Interviewer: The target is a SPOR domain-containing protein from an unclassified Streptomyces, possibly just one domain of it: MTVERPAGYVDVEAVRADGRAPAGAPTLVRLLALLPGHWPCTEAVGPDWIRLRIVLGPYAGESAVREAVRTALTDPALRGWRLAGTAPGG

The starting design is a minibinder of 93 residues: SPVKDFMRKIIAFLRKILNKGTISRKEAKEIEKILNKAINDKVAAVGKKEGMTEAEVKDLADLNKLLVKVLLNAIVNGDEARFDSLQKLHELL

Structure prediction before any mutation:
């Protein structure tokens, strides 16, 4: 199927902020369980980092995707992980 | 690891379901309940043999039950690419 224009993507990265937190692969399983299951995405993971590329479509725009990931990372199951490049408030 | 080997068998079973077509959300929940019990039993047995704490047993079982949940979601959605990606993720656990 030929695409007439490039699909949009959101790239997000989470990093391990607490060395006692679980490593990236188990954390990614938990993160994916907290996100809508119908969002197309690809994943890359290392012990201390997670990268998701989430395809934008009629189901989700960029701000909704970023908010869902941010919200998921507040879950106690993901304690010790945070979004990369997150600025302190204020 | 014995839990990882057990999960490979579960994933192979789930792939056979995926290959036959999608299933309903109700059917997926029934399968999930069966697999959750099997995972709980296997992790508990391995944990007892290997001297794992109760917290470690619970955490390992919970992680693998979540993996089954996301795999079953891929089957309900007919999303083979998602299933393949999750199978690769399991190998990194």

How does it sit?

Designer: Every structure and outcome here is a model's prediction, plausible but unconfirmed by experiment. The binder's third and fourth helices and tail lay Leu63, Leu66, Leu67, Val70, Leu89 and Leu93 against a largely nonpolar target helix, from Ala25 to Ala33. Flanking this patch, binder Asp59 forms a salt bridge with target Arg30, while binder Arg82 and Ser85 engage target Glu43. This design is our first reference.

Interviewer: What does R82Q do to the salt bridge with target Glu43?

Designer: The predicted effect is neutral, and the reference stays. Gln82 hydrogen-bonds to Glu43 instead, and binder Asn73 gains contact with target Gly37. A positive charge seems dispensable here.

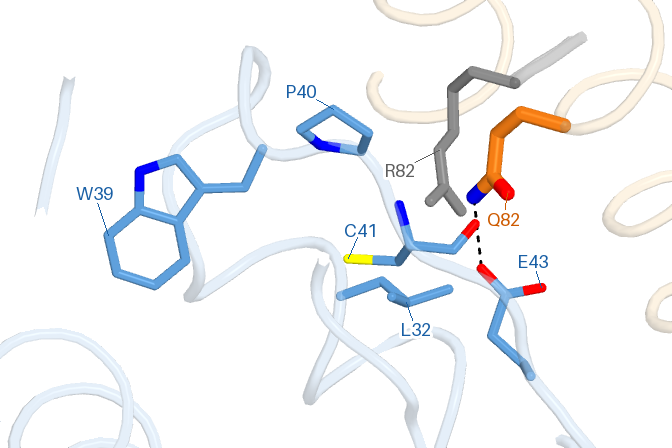
R82Q near target Cys41 and Glu43, with the old side chain gray, the new one orange and target residues blue. Only one of the repeated predictions is pictured each time, with dashes for its possible hydrogen bonds; the description keeps to bonds found in a majority of the models.

Interviewer: In L66P+L92I, Leu66 rests against target Arg30, while Leu92 only grazes Ala25 and Val45. What happens?

Designer: The mutant is far inferior by the score, with no reliable placement on the target. Proline probably disrupts helix 3, though its effect isn't separated from the isoleucine's.

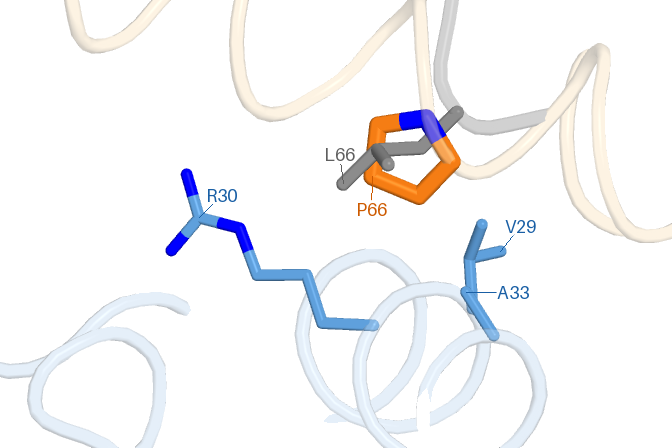
L66P beside target Val29, Arg30 and Ala33.

Interviewer: And L89P, where the helix 4 leucine meets target Ala25, Leu28 and Val29?

Designer: That is predicted to be very harmful. No convincing complex emerges, likely because proline both removes a backbone hydrogen bond from the helix and gives up leucine's nonpolar reach.

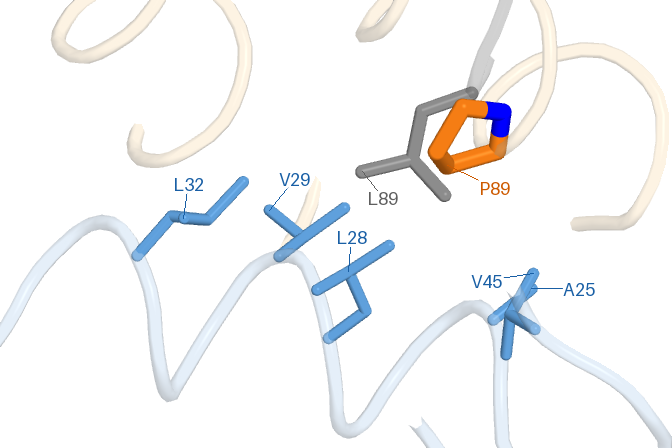
L89P facing target Ala25, Leu28 and Val29.

Interviewer: L67W+R82E changes a leucine touching target Val29 and the arginine paired with Glu43. How does it fare?

Designer: The predicted effect is strongly negative, and the binder's position becomes uncertain. Tryptophan may crowd Val29, and glutamate may repel Glu43. Either could be responsible.

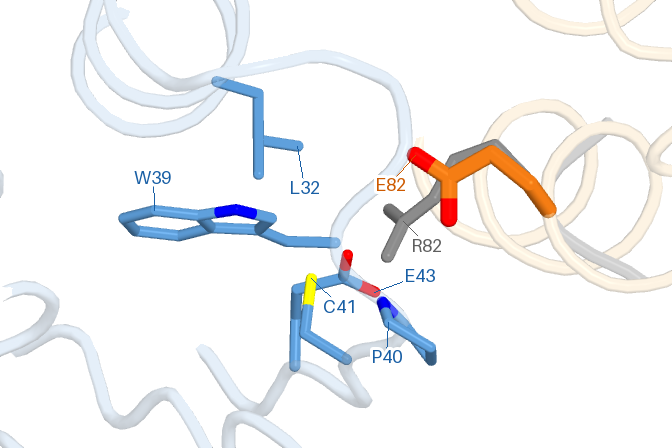
R82E overlaid on the reference pose, near target Cys41 and Glu43.

Interviewer: What about E32R+L66A+R82Q+L93Q? Binder Glu32 has no lasting contact, Leu66 and Arg82 meet target Arg30 and Glu43, and Leu93 covers Ala25, Pro26 and Val29.

Designer: Together they are predicted to be harmless, without displacing the reference. Ala66 skims the target, Gln82 bonds to Glu43, and Gln93 still covers Ala25 and Pro26. Binder Asp59 and Lys69 add backbone hydrogen bonds with target Arg30 and Ala33, and Asn73 meets Gly37. Gains may be offsetting losses.

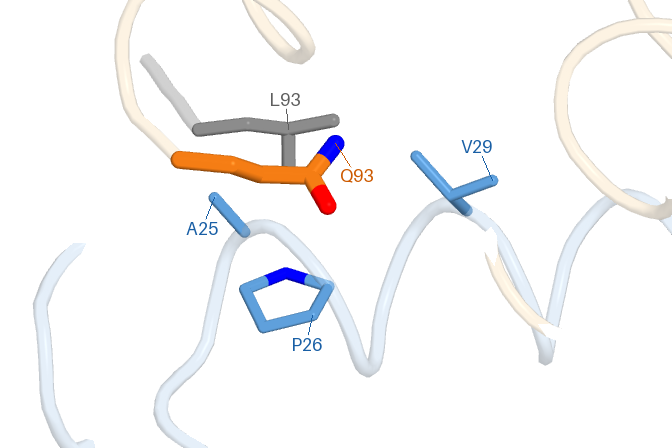
L93Q beside target Ala25, Pro26 and Val29.

Interviewer: Take V70L+R82E+L89E+L92R. Val70 lies on target Ala33, Arg82 pairs with Glu43, Leu89 covers the nonpolar patch, and Leu92 borders it.

Designer: This is expected to be a much weaker binder, and it has no dependable docking. Burying a charge at position 89 is a plausible cause, as is repulsion between binder Glu82 and target Glu43.

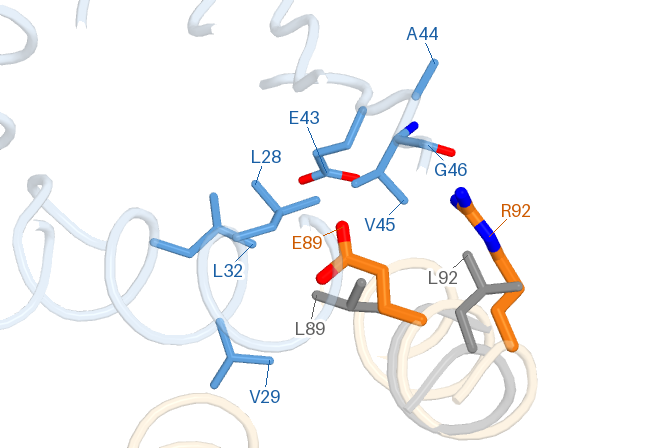
L89E and L92R overlaid on the reference pose, near target Leu28, Val29, Glu43 and Val45.

Interviewer: And L66P+R82V+S85D+L93F? That replaces both polar partners of target Glu43, plus the leucines on Arg30 and around Pro26.

Designer: By the score it is far inferior. The model cannot place it with confidence, so I can only suspect the helical proline, or an aspartate facing Glu43 with no arginine to compensate.

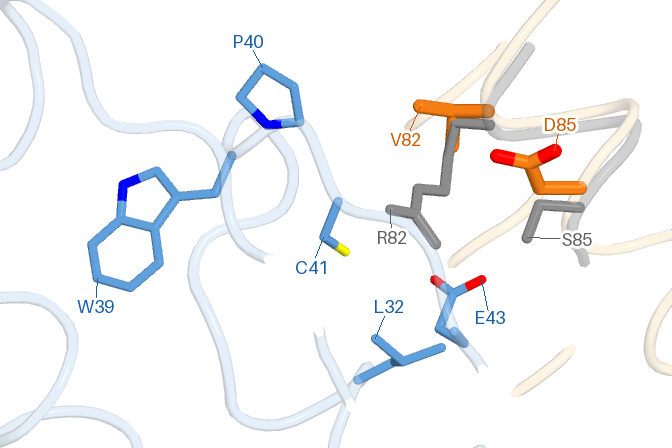
R82V and S85D overlaid on the reference pose, near target Leu32 and Glu43.

Interviewer: L63F+R82Y+L92W+L93V alters Leu63, which nestles among target Pro26, Val29 and Arg30, along with the Glu43 salt bridge and the leucines near Ala25. What follows?

Designer: The modelled interface deteriorates sharply. The binder sits differently, and none of the new residues keeps a stable contact. The added aromatic bulk may not fit the original arrangement.

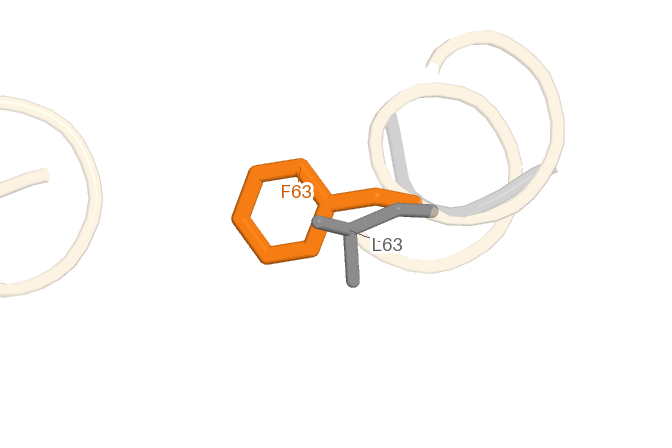
L63F with the old binder overlaid on the new pose, and no target residue near enough to draw.

Interviewer: How about L63R+L66D+N77Y+L93P? The three leucines lie along the target helix, and Asn77 just brushes target Gly37 and His38.

Designer: The predicted effect is negative. Asp66 forms a salt bridge with target Arg30 and Tyr77 leans on His38, but Arg63 brings its positive charge close to Arg30, and Pro93 loses contact. Those costs seem to outweigh the gains.

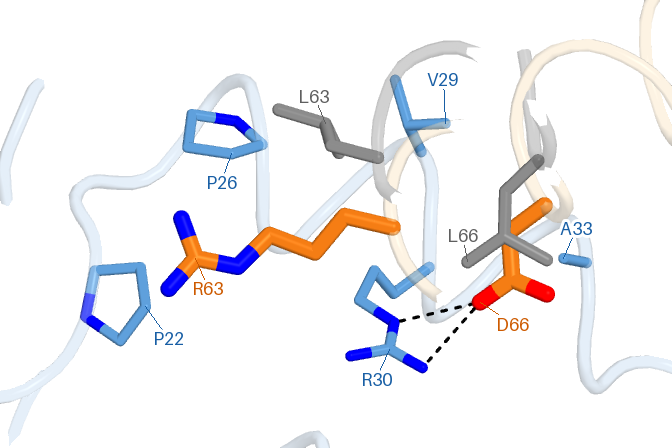
L66D and L63R near target Pro26, Val29, Arg30 and Ala33.

Interviewer: What does L93G do alone, at the tail's contact with target Ala25, Pro26 and Val29?

Designer: It is predicted to be severely harmful, leaving no trustworthy pose. Glycine has no side chain to cover that surface and may loosen the tail. Since glutamine is tolerated in one combination, coverage may matter more than leucine itself.

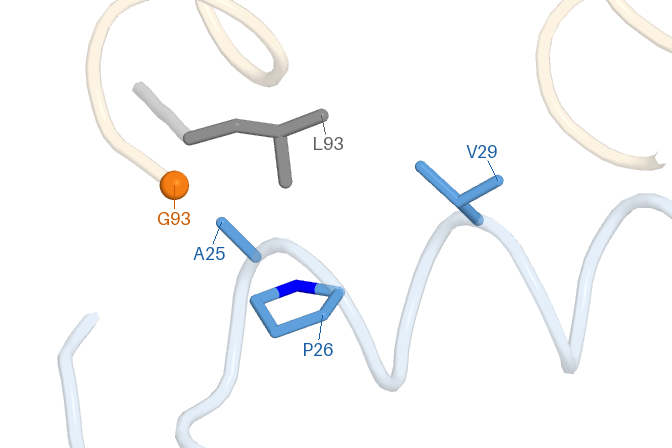
L93G opposite target Ala25, Pro26 and Val29.

Interviewer: And L66I+L67F, at the leucines touching target Arg30 and Val29?

Designer: The mutant is expected to be a weaker binder. Ile66 touches Val29 and Arg30, and Phe67 still meets Val29, so the contacts don't explain the decline.

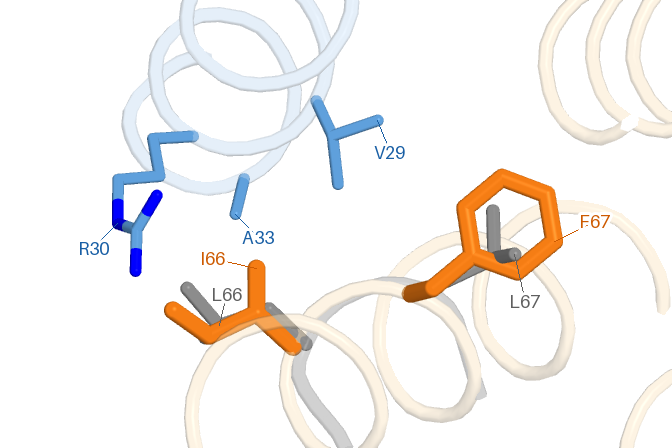
L66I and L67F beside target Val29, Arg30 and Ala33.

Interviewer: In R25K+E80P+R82Q+L89I, binder Arg25 and Glu80 make no regular contact. Arg82 pairs with target Glu43, and Leu89 meets Ala25, Leu28 and Val29. What is the result?

Designer: The modelled interface improves, and this becomes the reference. Ile89 keeps Ala25 and Leu28, Gln82 bonds to Glu43, and Asn73 reaches target Gly37, although positions 89 and 93 both let go of Val29. Pro80 might steady the start of helix 4, where proline is better tolerated, but no single substitution can take the credit.

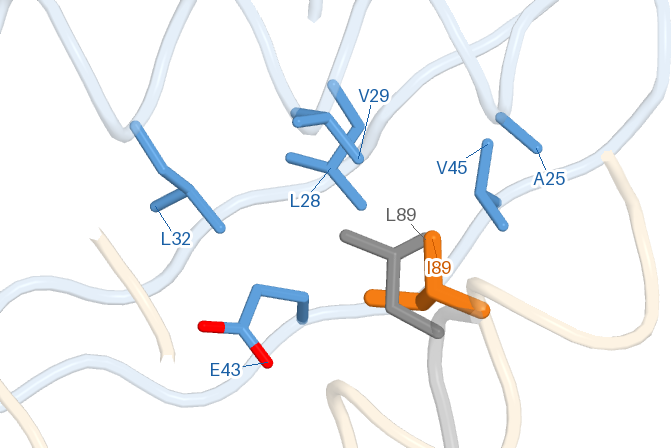
L89I among target Ala25, Leu28, Val29 and Glu43.

Interviewer: On that reference, what does L63F alone do to the contact with target Pro26, Val29 and Arg30?

Designer: It makes the design far inferior by the score, with no well-defined complex. The site probably accommodates leucine's shape better than a broad, rigid ring.

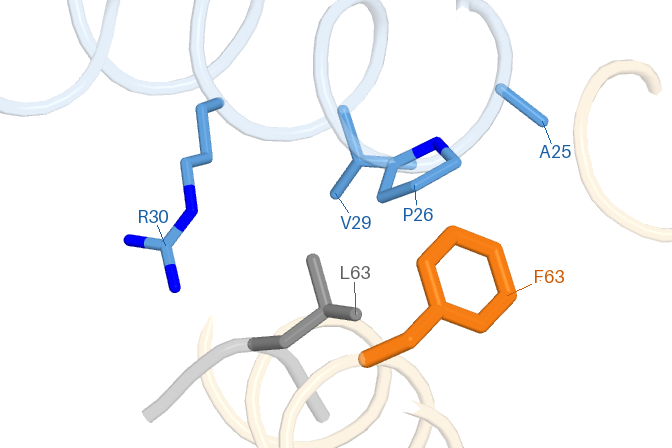
L63F against target Pro26, Val29 and Arg30.

Interviewer: L63Q+I89K changes that same leucine and the isoleucine on target Ala25 and Leu28. How does it compare?

Designer: The pair is predicted to be harmful. The binder shifts, and neither new residue holds on to the target. Polar side chains presumably suit this greasy surface poorly.

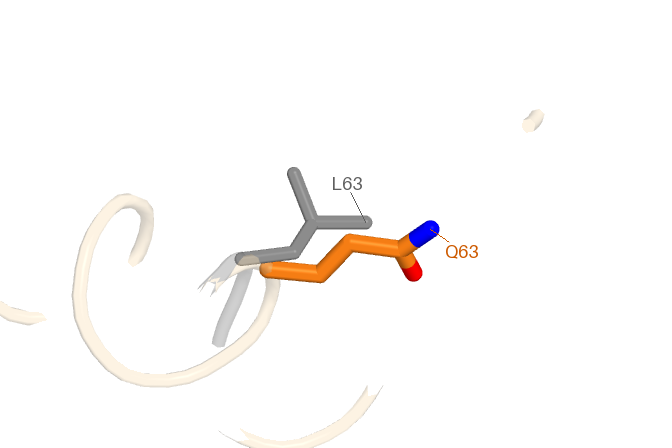
L63Q with the old binder overlaid on the new pose, and no target residue within drawing range.

Interviewer: What about L66A by itself? In this reference, Leu66 touches target Arg30 and Ala33.

Designer: The predicted effect is positive, so it is carried forward. Ala66 only skims Val29 and Ala33, while binder Lys69 gains a hydrogen bond to the Ala33 backbone. Alanine favors helices, and its small size may make room for that bond.

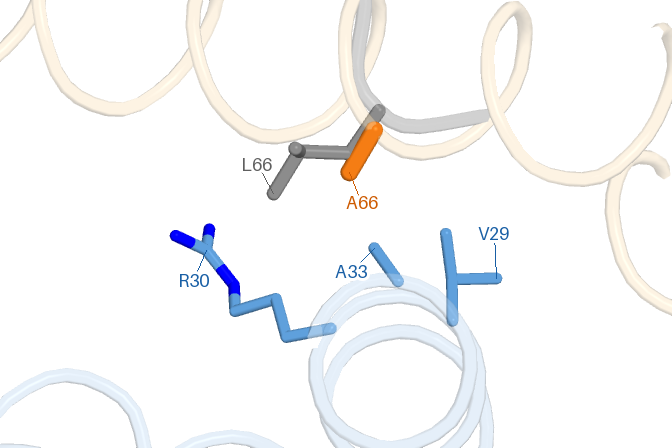
L66A beside target Val29, Arg30 and Ala33.

Interviewer: Consider L67R+Q82F+L86F+L93F. Leu67 meets target Val29, Gln82 bonds to Glu43, Leu86 grazes Leu32 and Glu43, and Leu93 covers Ala25 and Pro26.

Designer: A much weaker binder is expected, and its placement is unresolved. Arginine would put charge against Val29, and Phe82 cannot supply glutamine's hydrogen bond. Crowding by the other rings could contribute too.

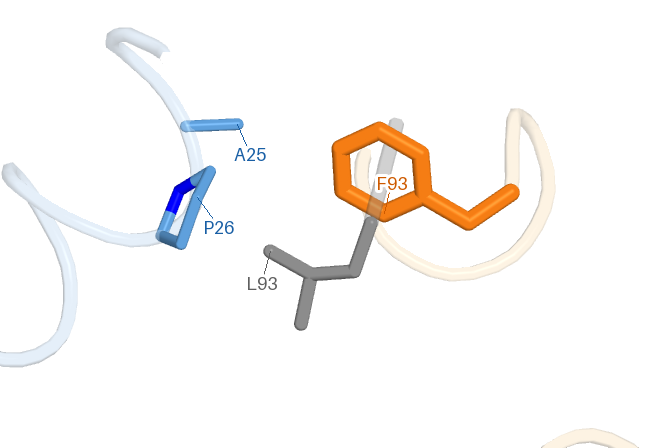
L93F overlaid on the reference pose, beside target Ala25 and Pro26.

Interviewer: And E30R+N73R? Binder Glu30, in helix 2, has no persistent contact, while Asn73, in helix 3, rests on target Gly37.

Designer: This mutant is superior by the score and becomes the reference. Arg73 keeps the Gly37 contact and hydrogen-bonds to the backbone of target Leu32 and Leu35, though binder Asn77 loses a bond to the Gly37 backbone. The long side chain probably reaches carbonyls exposed where the target helix ends. The binder's own Arg30 stays out of contact, making Arg73 the likelier contributor, although neither is tested alone.

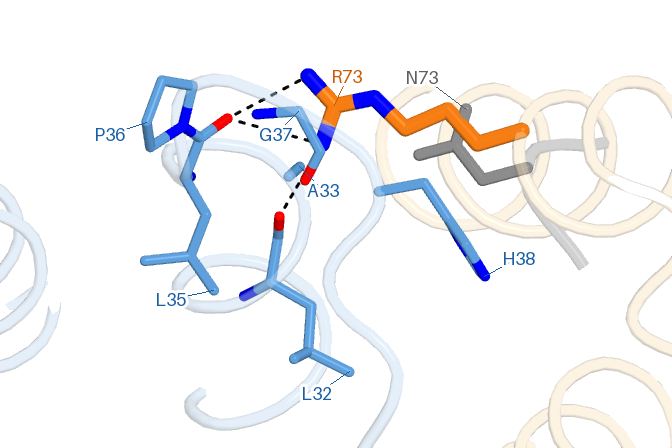
N73R near target Leu32, Leu35 and Gly37.

Interviewer: Which design comes out best overall?

Designer: That one, which is far superior to the start by the score. It carries R25K+E30R+L66A+N73R+E80P+R82Q+L89I and reads: SPVKDFMRKIIAFLRKILNKGTISKKEAKRIEKILNKAINDKVAAVGKKEGMTEAEVKDLADLNKALVKVLLRAIVNGDPAQFDSLQKIHELL

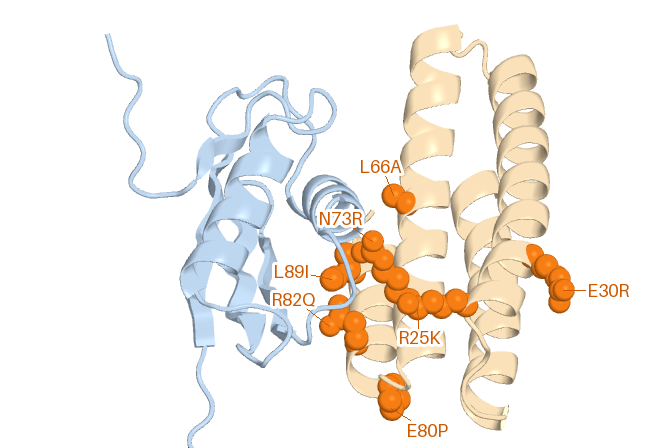
The whole final complex, with the target pale blue, the binder pale orange and side chains that differ from the start as orange spheres.

Interviewer: So what does this target want from a binder?

Designer: The predictions favor medium-sized aliphatic side chains against the target helix from Ala25 to Ala33: binder Leu63, Leu67, Val70, isoleucine or leucine at 89, and Leu93 covering the end. At position 66, a small alanine is preferred.

Around that core they favor polar partners. Binder Asp59 pairs with target Arg30, Lys69 and Arg73 reach the target's backbone, Asp79 bonds to His38, and Gln82 and Ser85 bond to Glu43.

The clearest things to avoid are phenylalanine at 63, proline at 89 and glycine at 93. The combined mutants also argue, less directly, against proline at 66, charges or large rings in the nonpolar core, and acidic side chains facing target Glu43.